# Nanobody Design Notebook: Prefoldin Subunit 3 from Parachela

Target, prefoldin subunit 3 from Parachela: MNVGLAMLPSIDAEVEELVKICGPQGIRKSNPLNKEEMVEKIVTVNALNSVASAQETVALAWKDIEANVQMKRARIRSLLYHWEAVLRTVQELRKNSESERTVRYVIGHQMQARASVTPDGRVVLDIGANIYVDFSYDEAEERLRGALEMGEKSALKLLSCYEECKRNIVTSDINISQLHNYSVEMRATLMKTAS

Starting nanobody: QVQLVESGGGLVQAGGSLRLSCAASGRNLSLFDMAWFRQAPGKEREFVAAVDYDGDTDYADSVKGRFTISRDNAKNTVFLQMNSLKPEDTAVYYCAANFFIRGLGRGRKPRYWGQGTQVTVSS

This is the structural model for those sequences.
């Protein structure tokens, strides 16, 4: 299993795009309707249908973004878990660097890797895309700590995006339910006057 | 590094209730799966309840319907509400966390543990 360090800039770009989409100048937000405003501003069947259609469009857009955010969250969690496991292994190698030995590592669920500790105290890591890089212990630890720090920031940004998605979806669903109730009242009124 | 500190244990009569808390420091708990385990004297540590980072819960059969796990991400805290306590629930209760792995308590070994809090249920 590779360390995945080469993928970090791409992950940052994808997360920043989602942050923009979920932010104040991104995708249209859903705001709660109240009954007084609804009755005052939605007085025709055409107006009601237009508002209901807009709510459905907003809900669907947020559901699409939510799915993307959840996929990215799962990916970043997997990478963070992997990076933390590798960092622990590098720290163990550093503690034992005074003697040459072969150490078996558990990387991820039921996966193991083997690394050789050389007299020079170097560690060879697979950083992804079949690229193997020779690191000192200090270089390896610095790179992994940096990846963990940036990855955790990305994970928190994705969590904030997910919460925004949920907020807008729930608000749209509530609005649609209220519009449905109002349509029943409006239809009853129209039937009364049409006779 | 994350440090987990349990509190709220104590002595309670059978049929009573107790609420355990697990406060975390060093890391944001909202990114982690959290669980409670317990260990009675002379027995192996056993799974009690888990809540994943999305809020989905799982319970051991022996406590389902009586115990409720919850999390408060704003307070960086996980709770275990224990109702209808039985003498068999007497144990040291441990808070546990896995960073970035689903399935905590389904055969996966938690990476981080608290020191435990004693719960004693008398008849």
């Amino acid at each position: 299993m590779n360390v995945g360090l080469a993928m970090l800039p791409s992950i940052d770009a994808e997360v920043e795009e989602l942050v923009k989409i979920c932010g104040p100048q991104g995708i249209r937000k859903s705001n709660p309707l109240n009954k007084e405003e609804m009755v005052e501003k939605i007085v025709t069947v055409n107006a009601l249908n237009s508002v209901a259609s807009a709510q459905e469009t907003v809900a669907l857009a947020w559901k699409d973004i939510e799915a993307n955010v959840q996929m990215k969250r799962a990916r970043i969690r997997s990478l963070l878990y992997h990076w933390e496991a590798v960092l622990r292994t590098v720290q163990e190698l550093r503690k034992n660097s005074e003697s040459e030995r072969t150490v078996r590592y558990v990387i991820g669920h039921q996966m193991q890797a083997r690394a050789s500790v050389t007299p020079d105290g170097r560690v060879v890591l697979d950083i992804g895309a079949n690229i193997y890089v020779d690191f000192s212990y200090d270089e390896a630890e610095e790179r992994l700590r940096g990846a963990l720090e940036m990855g955790e920031k990305s994970a928190l940004k994705l969590l904030s995006c997910y919460e925004e998605c949920k907020r807008n979806i729930v608000t749209s669903d509530i609005n649609i339910s209220q519009l449905h109730n109002y349509s029943v009242e409006m239809r009853a009124t129209l039937m009364k006057t049409a006779s | 590094q994350v440090q987990l500190v349990e509190s709220g244990g104590g002595l309670v009569q059978a049929g009573g209730s107790l609420r355990l808390s697990c406060a975390a420091s060093g890391r944001n708990l909202s990114l982690f799966d959290m669980a409670w385990f317990r260990q009675a004297p002379g027995k192996e540590r056993e799974f009690v309840a888990a809540v994943d980072y999305d809020g989905d819960t799982d319970y051991a059969d022996s406590v389902k319907g009586r115990f409720t796990i919850s999390r408060d991400n704003a307070k960086n805290t996980v709770f275990l509400q224990m109702n209808s306590l039985k003498p068999e629930d007497t144990a040291v209760y441990y808070c546990a966390a896995n960073f970035f792995i689903r399935g905590l308590g389904r055969g996966r070994k938690p990476r981080y543990w608290g020191q435990g809090t004693q719960v004693t249920v008398s008849s």

Every structure and every outcome here was computed; no measured affinities support them, so they are predictions.

## Trial 1: R27S and F100L

This trial made two mutations in the binder, whose residues, like the target's, are counted straight along the chain. R27S, in CDR1, swapped a long, positively charged side chain for a small polar one. F100L, in CDR3, replaced an aromatic ring with a smaller, branched aliphatic group. The model could not place the starting design reliably on the target, so what Arg27 and Phe100 touched was unknown.

The pair was predicted to weaken binding, and the starting design remained the incumbent. The variant could not be placed reliably either, so no contacts explain the result, and the two mutations cannot be told apart.

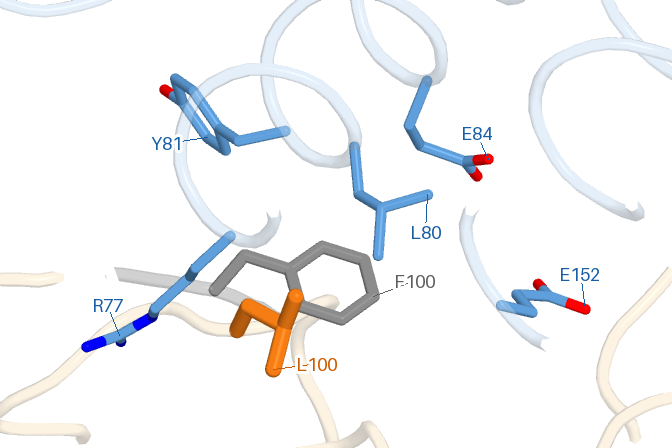
Close-up of F100L, with the old side chain in gray, the new one in orange and target residues Arg77, Leu80, Tyr81, Glu84 and Glu152 in blue. In every panel, a dashed line is a polar contact in that particular model; the text counts only contacts that most of the models share.

## Trial 2: R111W

A single mutation in CDR3 exchanged the binder's Arg111, a flexible cation, for tryptophan, the largest aromatic side chain. With no trustworthy pose for the incumbent, the contacts of Arg111 were unknown.

The modelled interaction got much stronger, and R111W was carried forward in a new incumbent. Trp111 now lay against the target's Tyr81, Glu84, Ala85 and Arg88, while its backbone hydrogen-bonded to Arg88. A likely reason is that a broad aromatic surface suits this mixed patch, whereas an arginine would bring positive charge towards Arg88. As the only change, R111W can take the credit.

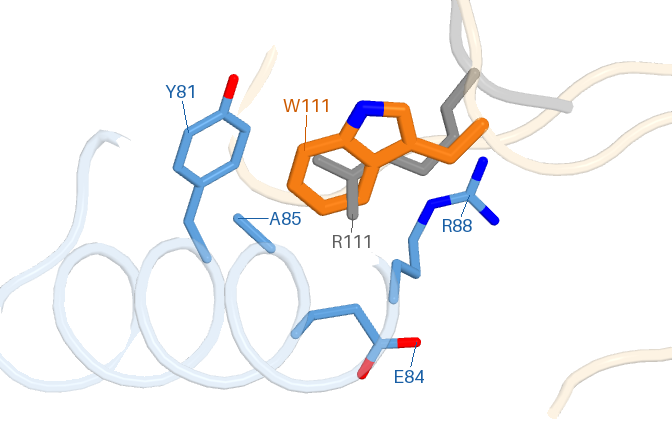
Close-up of R111W beside target residues Tyr81, Glu84, Ala85 and Arg88.

## Trial 3: D33S and N98L

Both mutations removed polar side chains from the binder's loops. In the incumbent, Asp33 of CDR1 formed a salt bridge with the target's Arg77, and D33S put a short, uncharged hydroxyl there. Asn98 of CDR3 only grazed Tyr81, and N98L made that position greasy.

The calculation strongly disfavored the pair, so the incumbent stood. The confident pose disappeared, leaving no new contacts to read. Losing the negative charge opposite Arg77 may well have contributed, though N98L changed at the same time and its share is unknown.

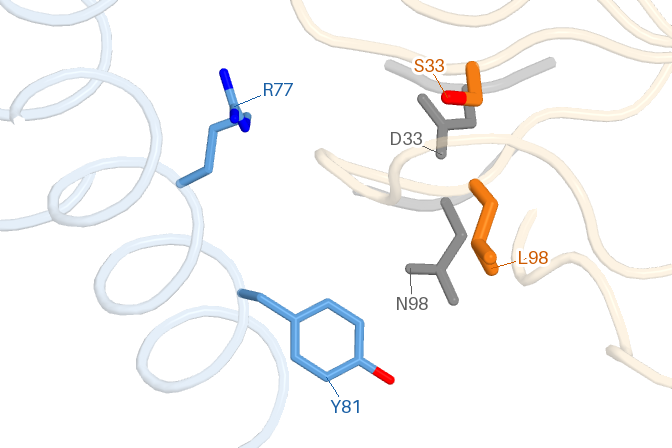
Close-up of D33S and N98L, with target residues Arg77 and Tyr81.

## Trial 4: R27Y and R108T

Here two arginines were replaced. Arg27, in CDR1, made salt bridges with the target's Glu84 and Glu152 and also lay along Glu152; R27Y gave it a neutral aromatic ring instead. Arg108, in CDR3, had no lasting contact with the target, and R108T shortened it to a small polar residue.

Binding was predicted to be greatly impaired, and the incumbent was kept. The variant had no reliable pose. The contacts of Arg27 suggest that two acidic partners lost their positive counterpart, but the trial did not separate that loss from R108T.

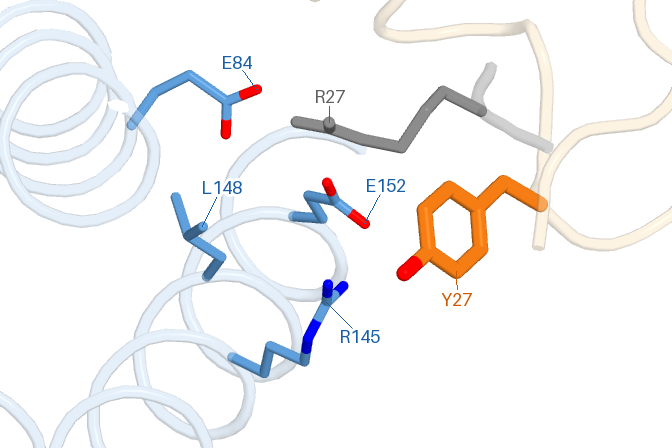
Close-up of R27Y, with target residues Glu84, Arg145, Leu148 and Glu152.

## Trial 5: S30Y and D33T

Two neighbouring parts of CDR1 changed together. Ser30 lightly touched the target's Leu156 and Leu159, and S30Y introduced a much larger aromatic side chain. Asp33 held its salt bridge with Arg77, which D33T replaced with a neutral hydroxyl-bearing residue.

The modelled interaction got weaker, and neither mutation was kept. Tyr30 did rest more fully on Leu156 and Leu159, but Thr33 had no lasting contact. Elsewhere, Asn28 lost its packing against Leu156, and Leu31 lost both its backbone hydrogen bond to Arg77 and its contact with Ala155. The extra aromatic contact probably did not repay the lost charge pairing and the disturbed loop.

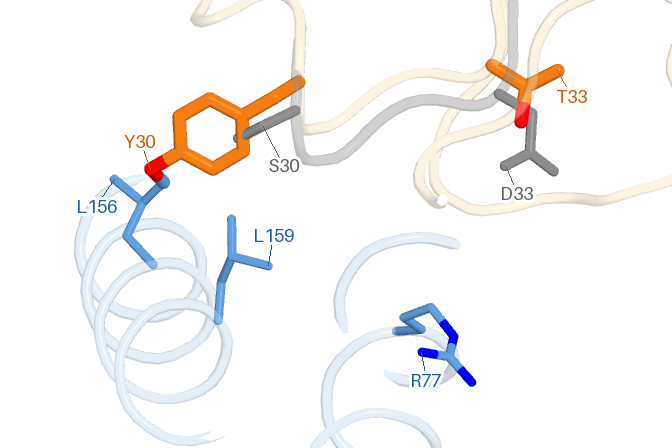
Close-up of S30Y and D33T, with target residues Arg77, Leu156 and Leu159.

## Trial 6: N28M and W111Y

N28M, in CDR1, replaced a polar amide that lay against the target's Leu156 with a longer, flexible hydrophobic chain. W111Y, in CDR3, kept an aromatic ring but made it smaller. The incumbent's Trp111 covered Tyr81, Glu84, Ala85 and Arg88, and its backbone hydrogen-bonded to Arg88.

The pair was predicted to weaken binding greatly, and the incumbent was unchanged. No dependable pose remained. Tyrosine may offer too little surface to replace tryptophan here, but N28M could equally have contributed, and the contacts cannot settle it.

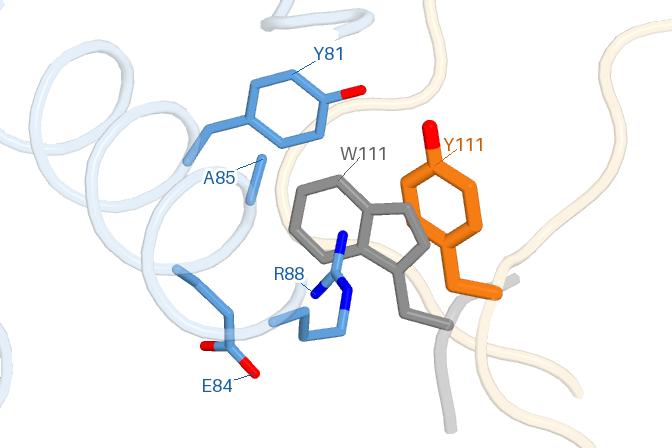
Close-up of W111Y, with target residues Tyr81, Glu84, Ala85 and Arg88.

## Trial 7: S30A and D54N

S30A removed a hydroxyl from CDR1, at a position that only brushed Leu156 and Leu159. D54N, in CDR2, exchanged a negatively charged carboxylate for a neutral amide of nearly the same size. Asp54 had formed a salt bridge with the target's Arg73.

The calculation favored this pair, and both mutations entered the new incumbent. Ala30 kept the same light contacts. Asn54 gave up the salt bridge but hydrogen-bonded to both Gln70 and Arg73, and the backbone of nearby Tyr53 gained a hydrogen bond to Arg73. The amide's ability to engage two polar partners may explain the gain, although S30A was not tested apart from it.

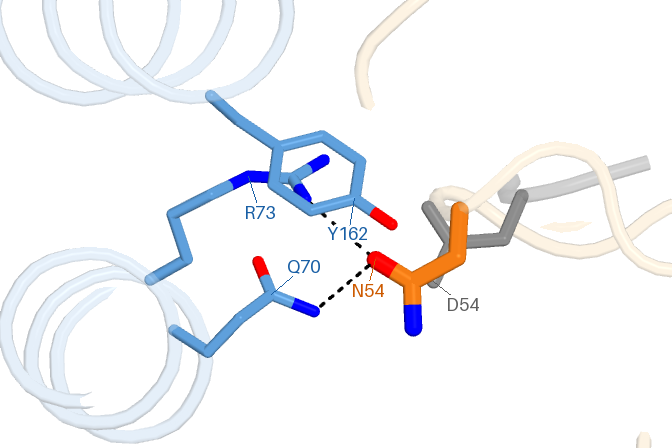
Close-up of D54N, with target residues Gln70, Arg73 and Tyr162.

## Trial 8: L31D and F100G

Both mutations took away hydrophobic bulk. Leu31, in CDR1, rested on the target's Glu152, Ala155 and Leu156, and its backbone hydrogen-bonded to Arg77; L31D put a negative charge there. Phe100, in CDR3, lay against Tyr81, and F100G removed its side chain altogether.

Predicted binding dropped sharply, and the incumbent held its place. The variant had no pose worth reading. An acid at position 31 would sit poorly near Glu152 and the nonpolar residues, which is one plausible cause; the loss of the Phe100 ring is another.

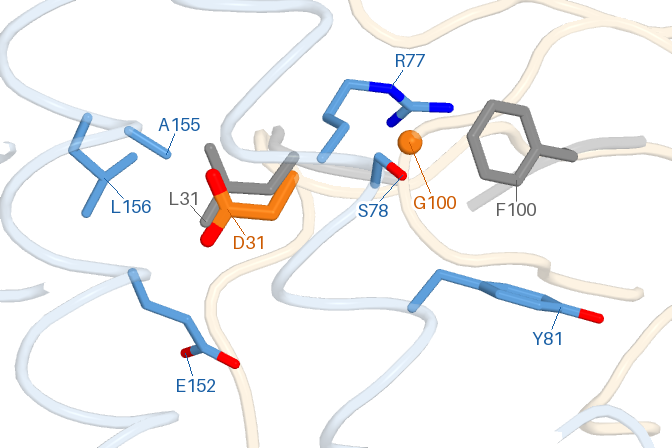
Close-up of L31D and F100G, laid onto the earlier design's pose, with target residues Arg77, Ser78, Tyr81, Glu152, Ala155 and Leu156.

## Trial 9: N98L and F99V

Two adjacent CDR3 residues changed. Asn98 had only a marginal contact with Tyr81, and N98L made it hydrophobic. Phe99 covered Leu80, Tyr81 and Glu84 while its backbone hydrogen-bonded to Arg77; F99V cut the ring down to a small branched side chain.

Predicted binding was essentially unchanged, and the incumbent was retained. Leu98 had no lasting contact, and Val99 touched only Tyr81, without the backbone bond to Arg77. In exchange, the backbone of Trp111 hydrogen-bonded to Arg88. That new bond may have offset the smaller contact surface.

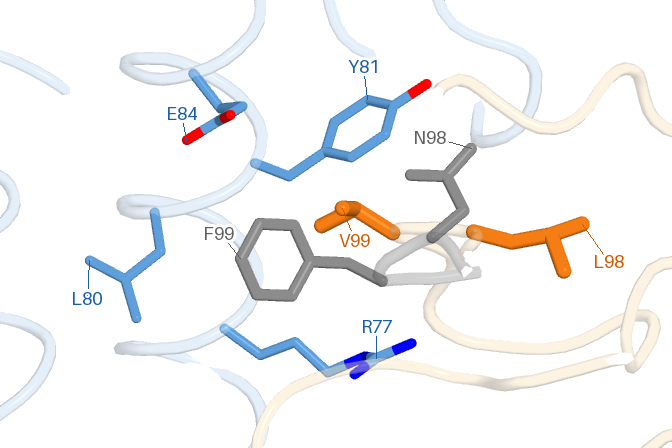
Close-up of F99V and N98L, with target residues Arg77, Leu80, Tyr81 and Glu84.

## Trial 10: N54G

This single CDR2 mutation removed the side chain of Asn54, which hydrogen-bonded to the target's Gln70 and Arg73 in the incumbent.

Binding was predicted to be strongly impaired, so Asn54 stayed. Gly54 made no lasting contact, and the backbone hydrogen bond from Tyr53 to Arg73 vanished too. Glycine has no side chain with which to replace the amide's hydrogen bonds, and its flexibility may also have loosened the loop. With nothing else mutated, the predicted loss belongs to N54G.

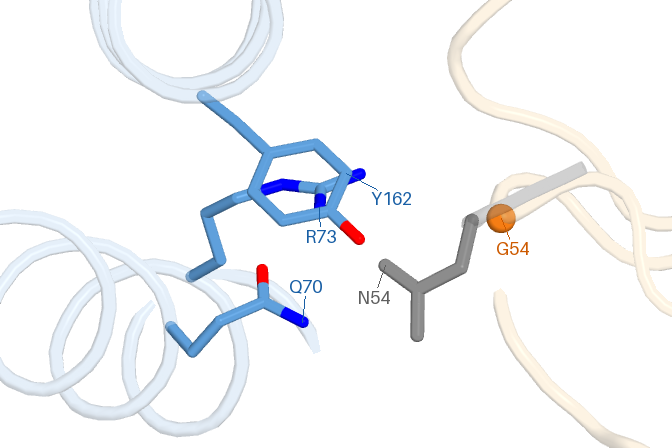
Close-up of N54G, with target residues Gln70, Arg73 and Tyr162.

## Trial 11: L31D and W111R

L31D again placed an acid where Leu31 lay against Glu152, Ala155 and Leu156 and hydrogen-bonded to Arg77 through its backbone. W111R restored the starting design's arginine in CDR3, in place of the tryptophan spread across Tyr81, Glu84, Ala85 and Arg88.

The calculation disfavored the pair by a wide margin, and the incumbent remained. No confident placement survived. Both changes exchanged nonpolar surface for charge, a plausible shared cause, but their separate effects cannot be divided.

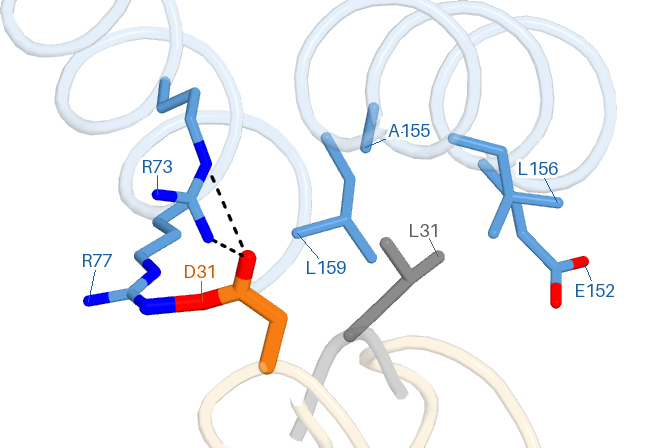
Close-up of L31D, with target residues Arg73, Arg77, Glu152, Ala155, Leu156 and Leu159.

## Trial 12: F32Y and D33V

F32Y added a hydroxyl to a CDR1 ring that made only slight contact with the target's Arg77. Next to it, D33V replaced the acid salt-bridged to Arg77 with a nonpolar, branched side chain.

The modelled interaction became far weaker, and both original residues were kept. The pose was lost, so there were no replacement contacts to examine. Valine cannot pair with the charge on Arg77, which may account for part of the drop; the effect of F32Y stays unresolved.

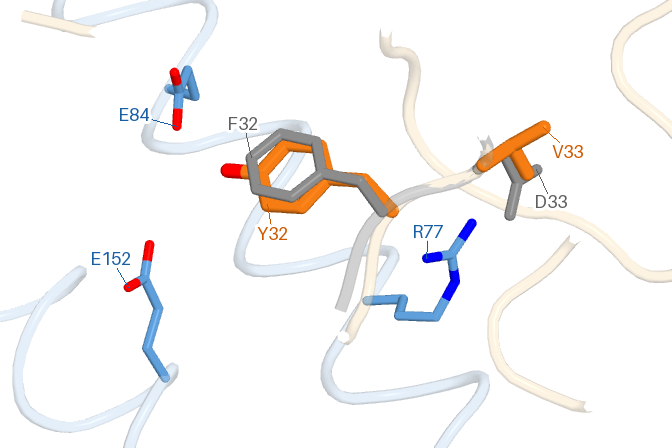
Close-up of F32Y and D33V, laid onto the earlier design's pose, with target residues Arg77, Glu84 and Glu152.

## Trial 13: F100L and W111R

Both mutations removed aromatic rings from CDR3. Phe100 lay against Tyr81, and F100L offered a smaller aliphatic group. Trp111 covered Tyr81, Glu84, Ala85 and Arg88, and W111R replaced it with a cation.

The pair was predicted to weaken binding severely, leaving the incumbent in place. This time the contacts were readable. Leu100 moved to Arg77, touching it and hydrogen-bonding through its backbone, while Phe99 lost its own backbone bond there. Arg111 reached only Arg88, a residue of like charge. That repulsion and the lost aromatic surface offer a likely explanation, shared between the two mutations.

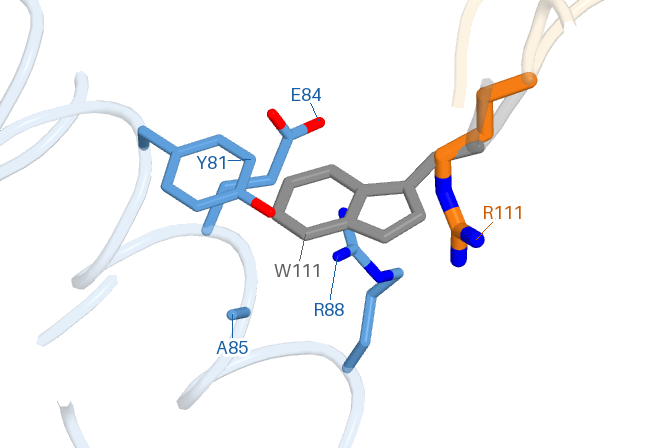
Close-up of W111R, with target residues Tyr81, Glu84, Ala85 and Arg88.

## Trial 14: R27L and N54R

R27L replaced the CDR1 arginine that was salt-bridged to Glu84 and Glu152 with a neutral hydrophobic residue. N54R, in CDR2, exchanged the amide hydrogen-bonded to Gln70 and Arg73 for a long, positively charged side chain.

Binding was predicted to be much poorer, and neither mutation was carried forward. No reliable pose was left to inspect. Charge offers a reasonable inference: one mutation removed a cation facing two acids, and the other brought a cation towards Arg73. Their individual shares remain unknown.

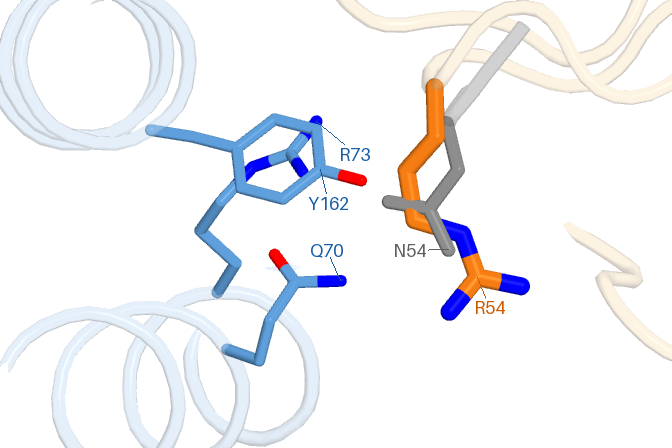
Close-up of N54R, laid onto the earlier design's pose, with target residues Gln70, Arg73 and Tyr162.

## Trial 15: F99W and R108P

F99W enlarged an aromatic side chain in CDR3. Phe99 rested on Leu80, Tyr81 and Glu84, with a backbone hydrogen bond to Arg77. R108P replaced a long cation, which barely met Tyr81, with a compact, rigid residue.

The pair was predicted to improve binding, and both mutations were carried into the new incumbent. Trp99 kept the backbone bond to Arg77, lay against Arg77, Leu80 and Tyr81, and hydrogen-bonded to Glu84. Pro108 had no lasting contact. Tryptophan's larger ring system, which can also hydrogen-bond, probably helped, though any effect of R108P on the loop was not isolated.

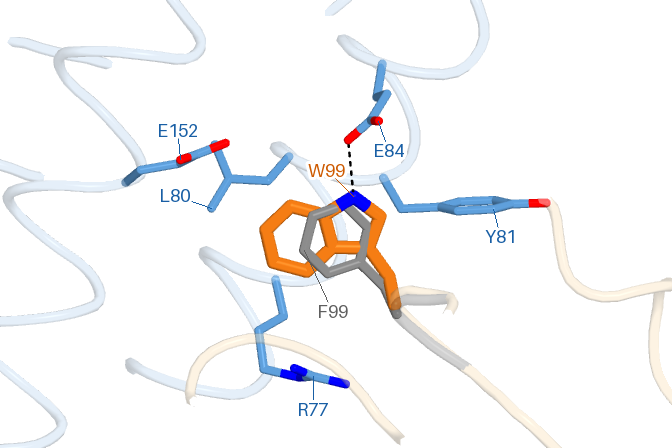
Close-up of F99W, with target residues Arg77, Leu80, Tyr81, Glu84 and Glu152.

## Final design

The last incumbent was the overall best, combining S30A, D54N, F99W, R108P and R111W. It was predicted to bind far better than the starting design, with moderate confidence in the modelled interface.

Final nanobody: QVQLVESGGGLVQAGGSLRLSCAASGRNLALFDMAWFRQAPGKEREFVAAVDYNGDTDYADSVKGRFTISRDNAKNTVFLQMNSLKPEDTAVYYCAANWFIRGLGRGPKPWYWGQGTQVTVSS

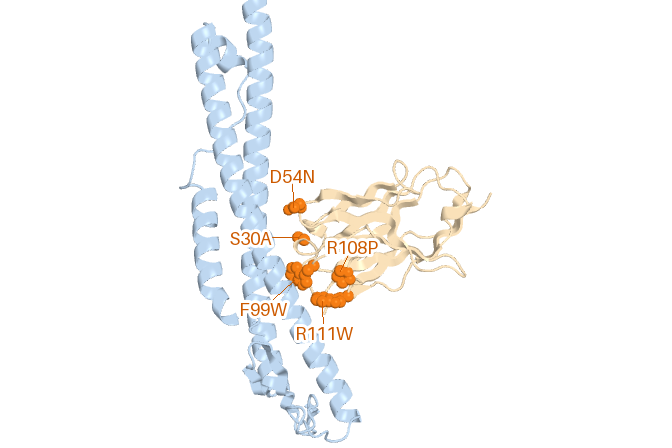
The whole final complex, with the target in pale blue, the binder in pale orange and the side chains that differ from the start as orange spheres.

## What this target wants from a binder

The predictions favor a nanobody that lays aromatic CDR3 side chains across the target's helices and surrounds them with matched polar contacts. Position 111 has the clearest aromatic preference: tryptophan alone brought a large predicted gain over arginine, and returning to arginine fared badly in both paired trials. Tyrosine also failed there, but alongside N28M. Tryptophan at 99 looks useful beside Arg77, Leu80, Tyr81 and Glu84, although it arrived with R108P. Phenylalanine at 100 is worth keeping near Tyr81, since leucine and glycine appeared only in losing pairs.

Charge should match its surroundings. Arg27 faces Glu84 and Glu152, and Asp33 faces Arg77; every replacement tried at either position was in a pair predicted to bind less well. Asparagine at 54 suits Gln70 and Arg73. Glycine there was clearly unfavorable by itself, and arginine is a doubtful choice beside Arg73. Leu31 fits near Ala155 and Leu156, where an acid twice accompanied a large predicted loss.

The main things to avoid are therefore unpaired or like charges against the target, and small side chains where broad aromatic ones lie. Extra bulk is not a remedy in itself: tyrosine at 30 gained contact with Leu156 and Leu159, yet its pair with D33T still lost ground. Where mutations came together, these lessons remain tentative.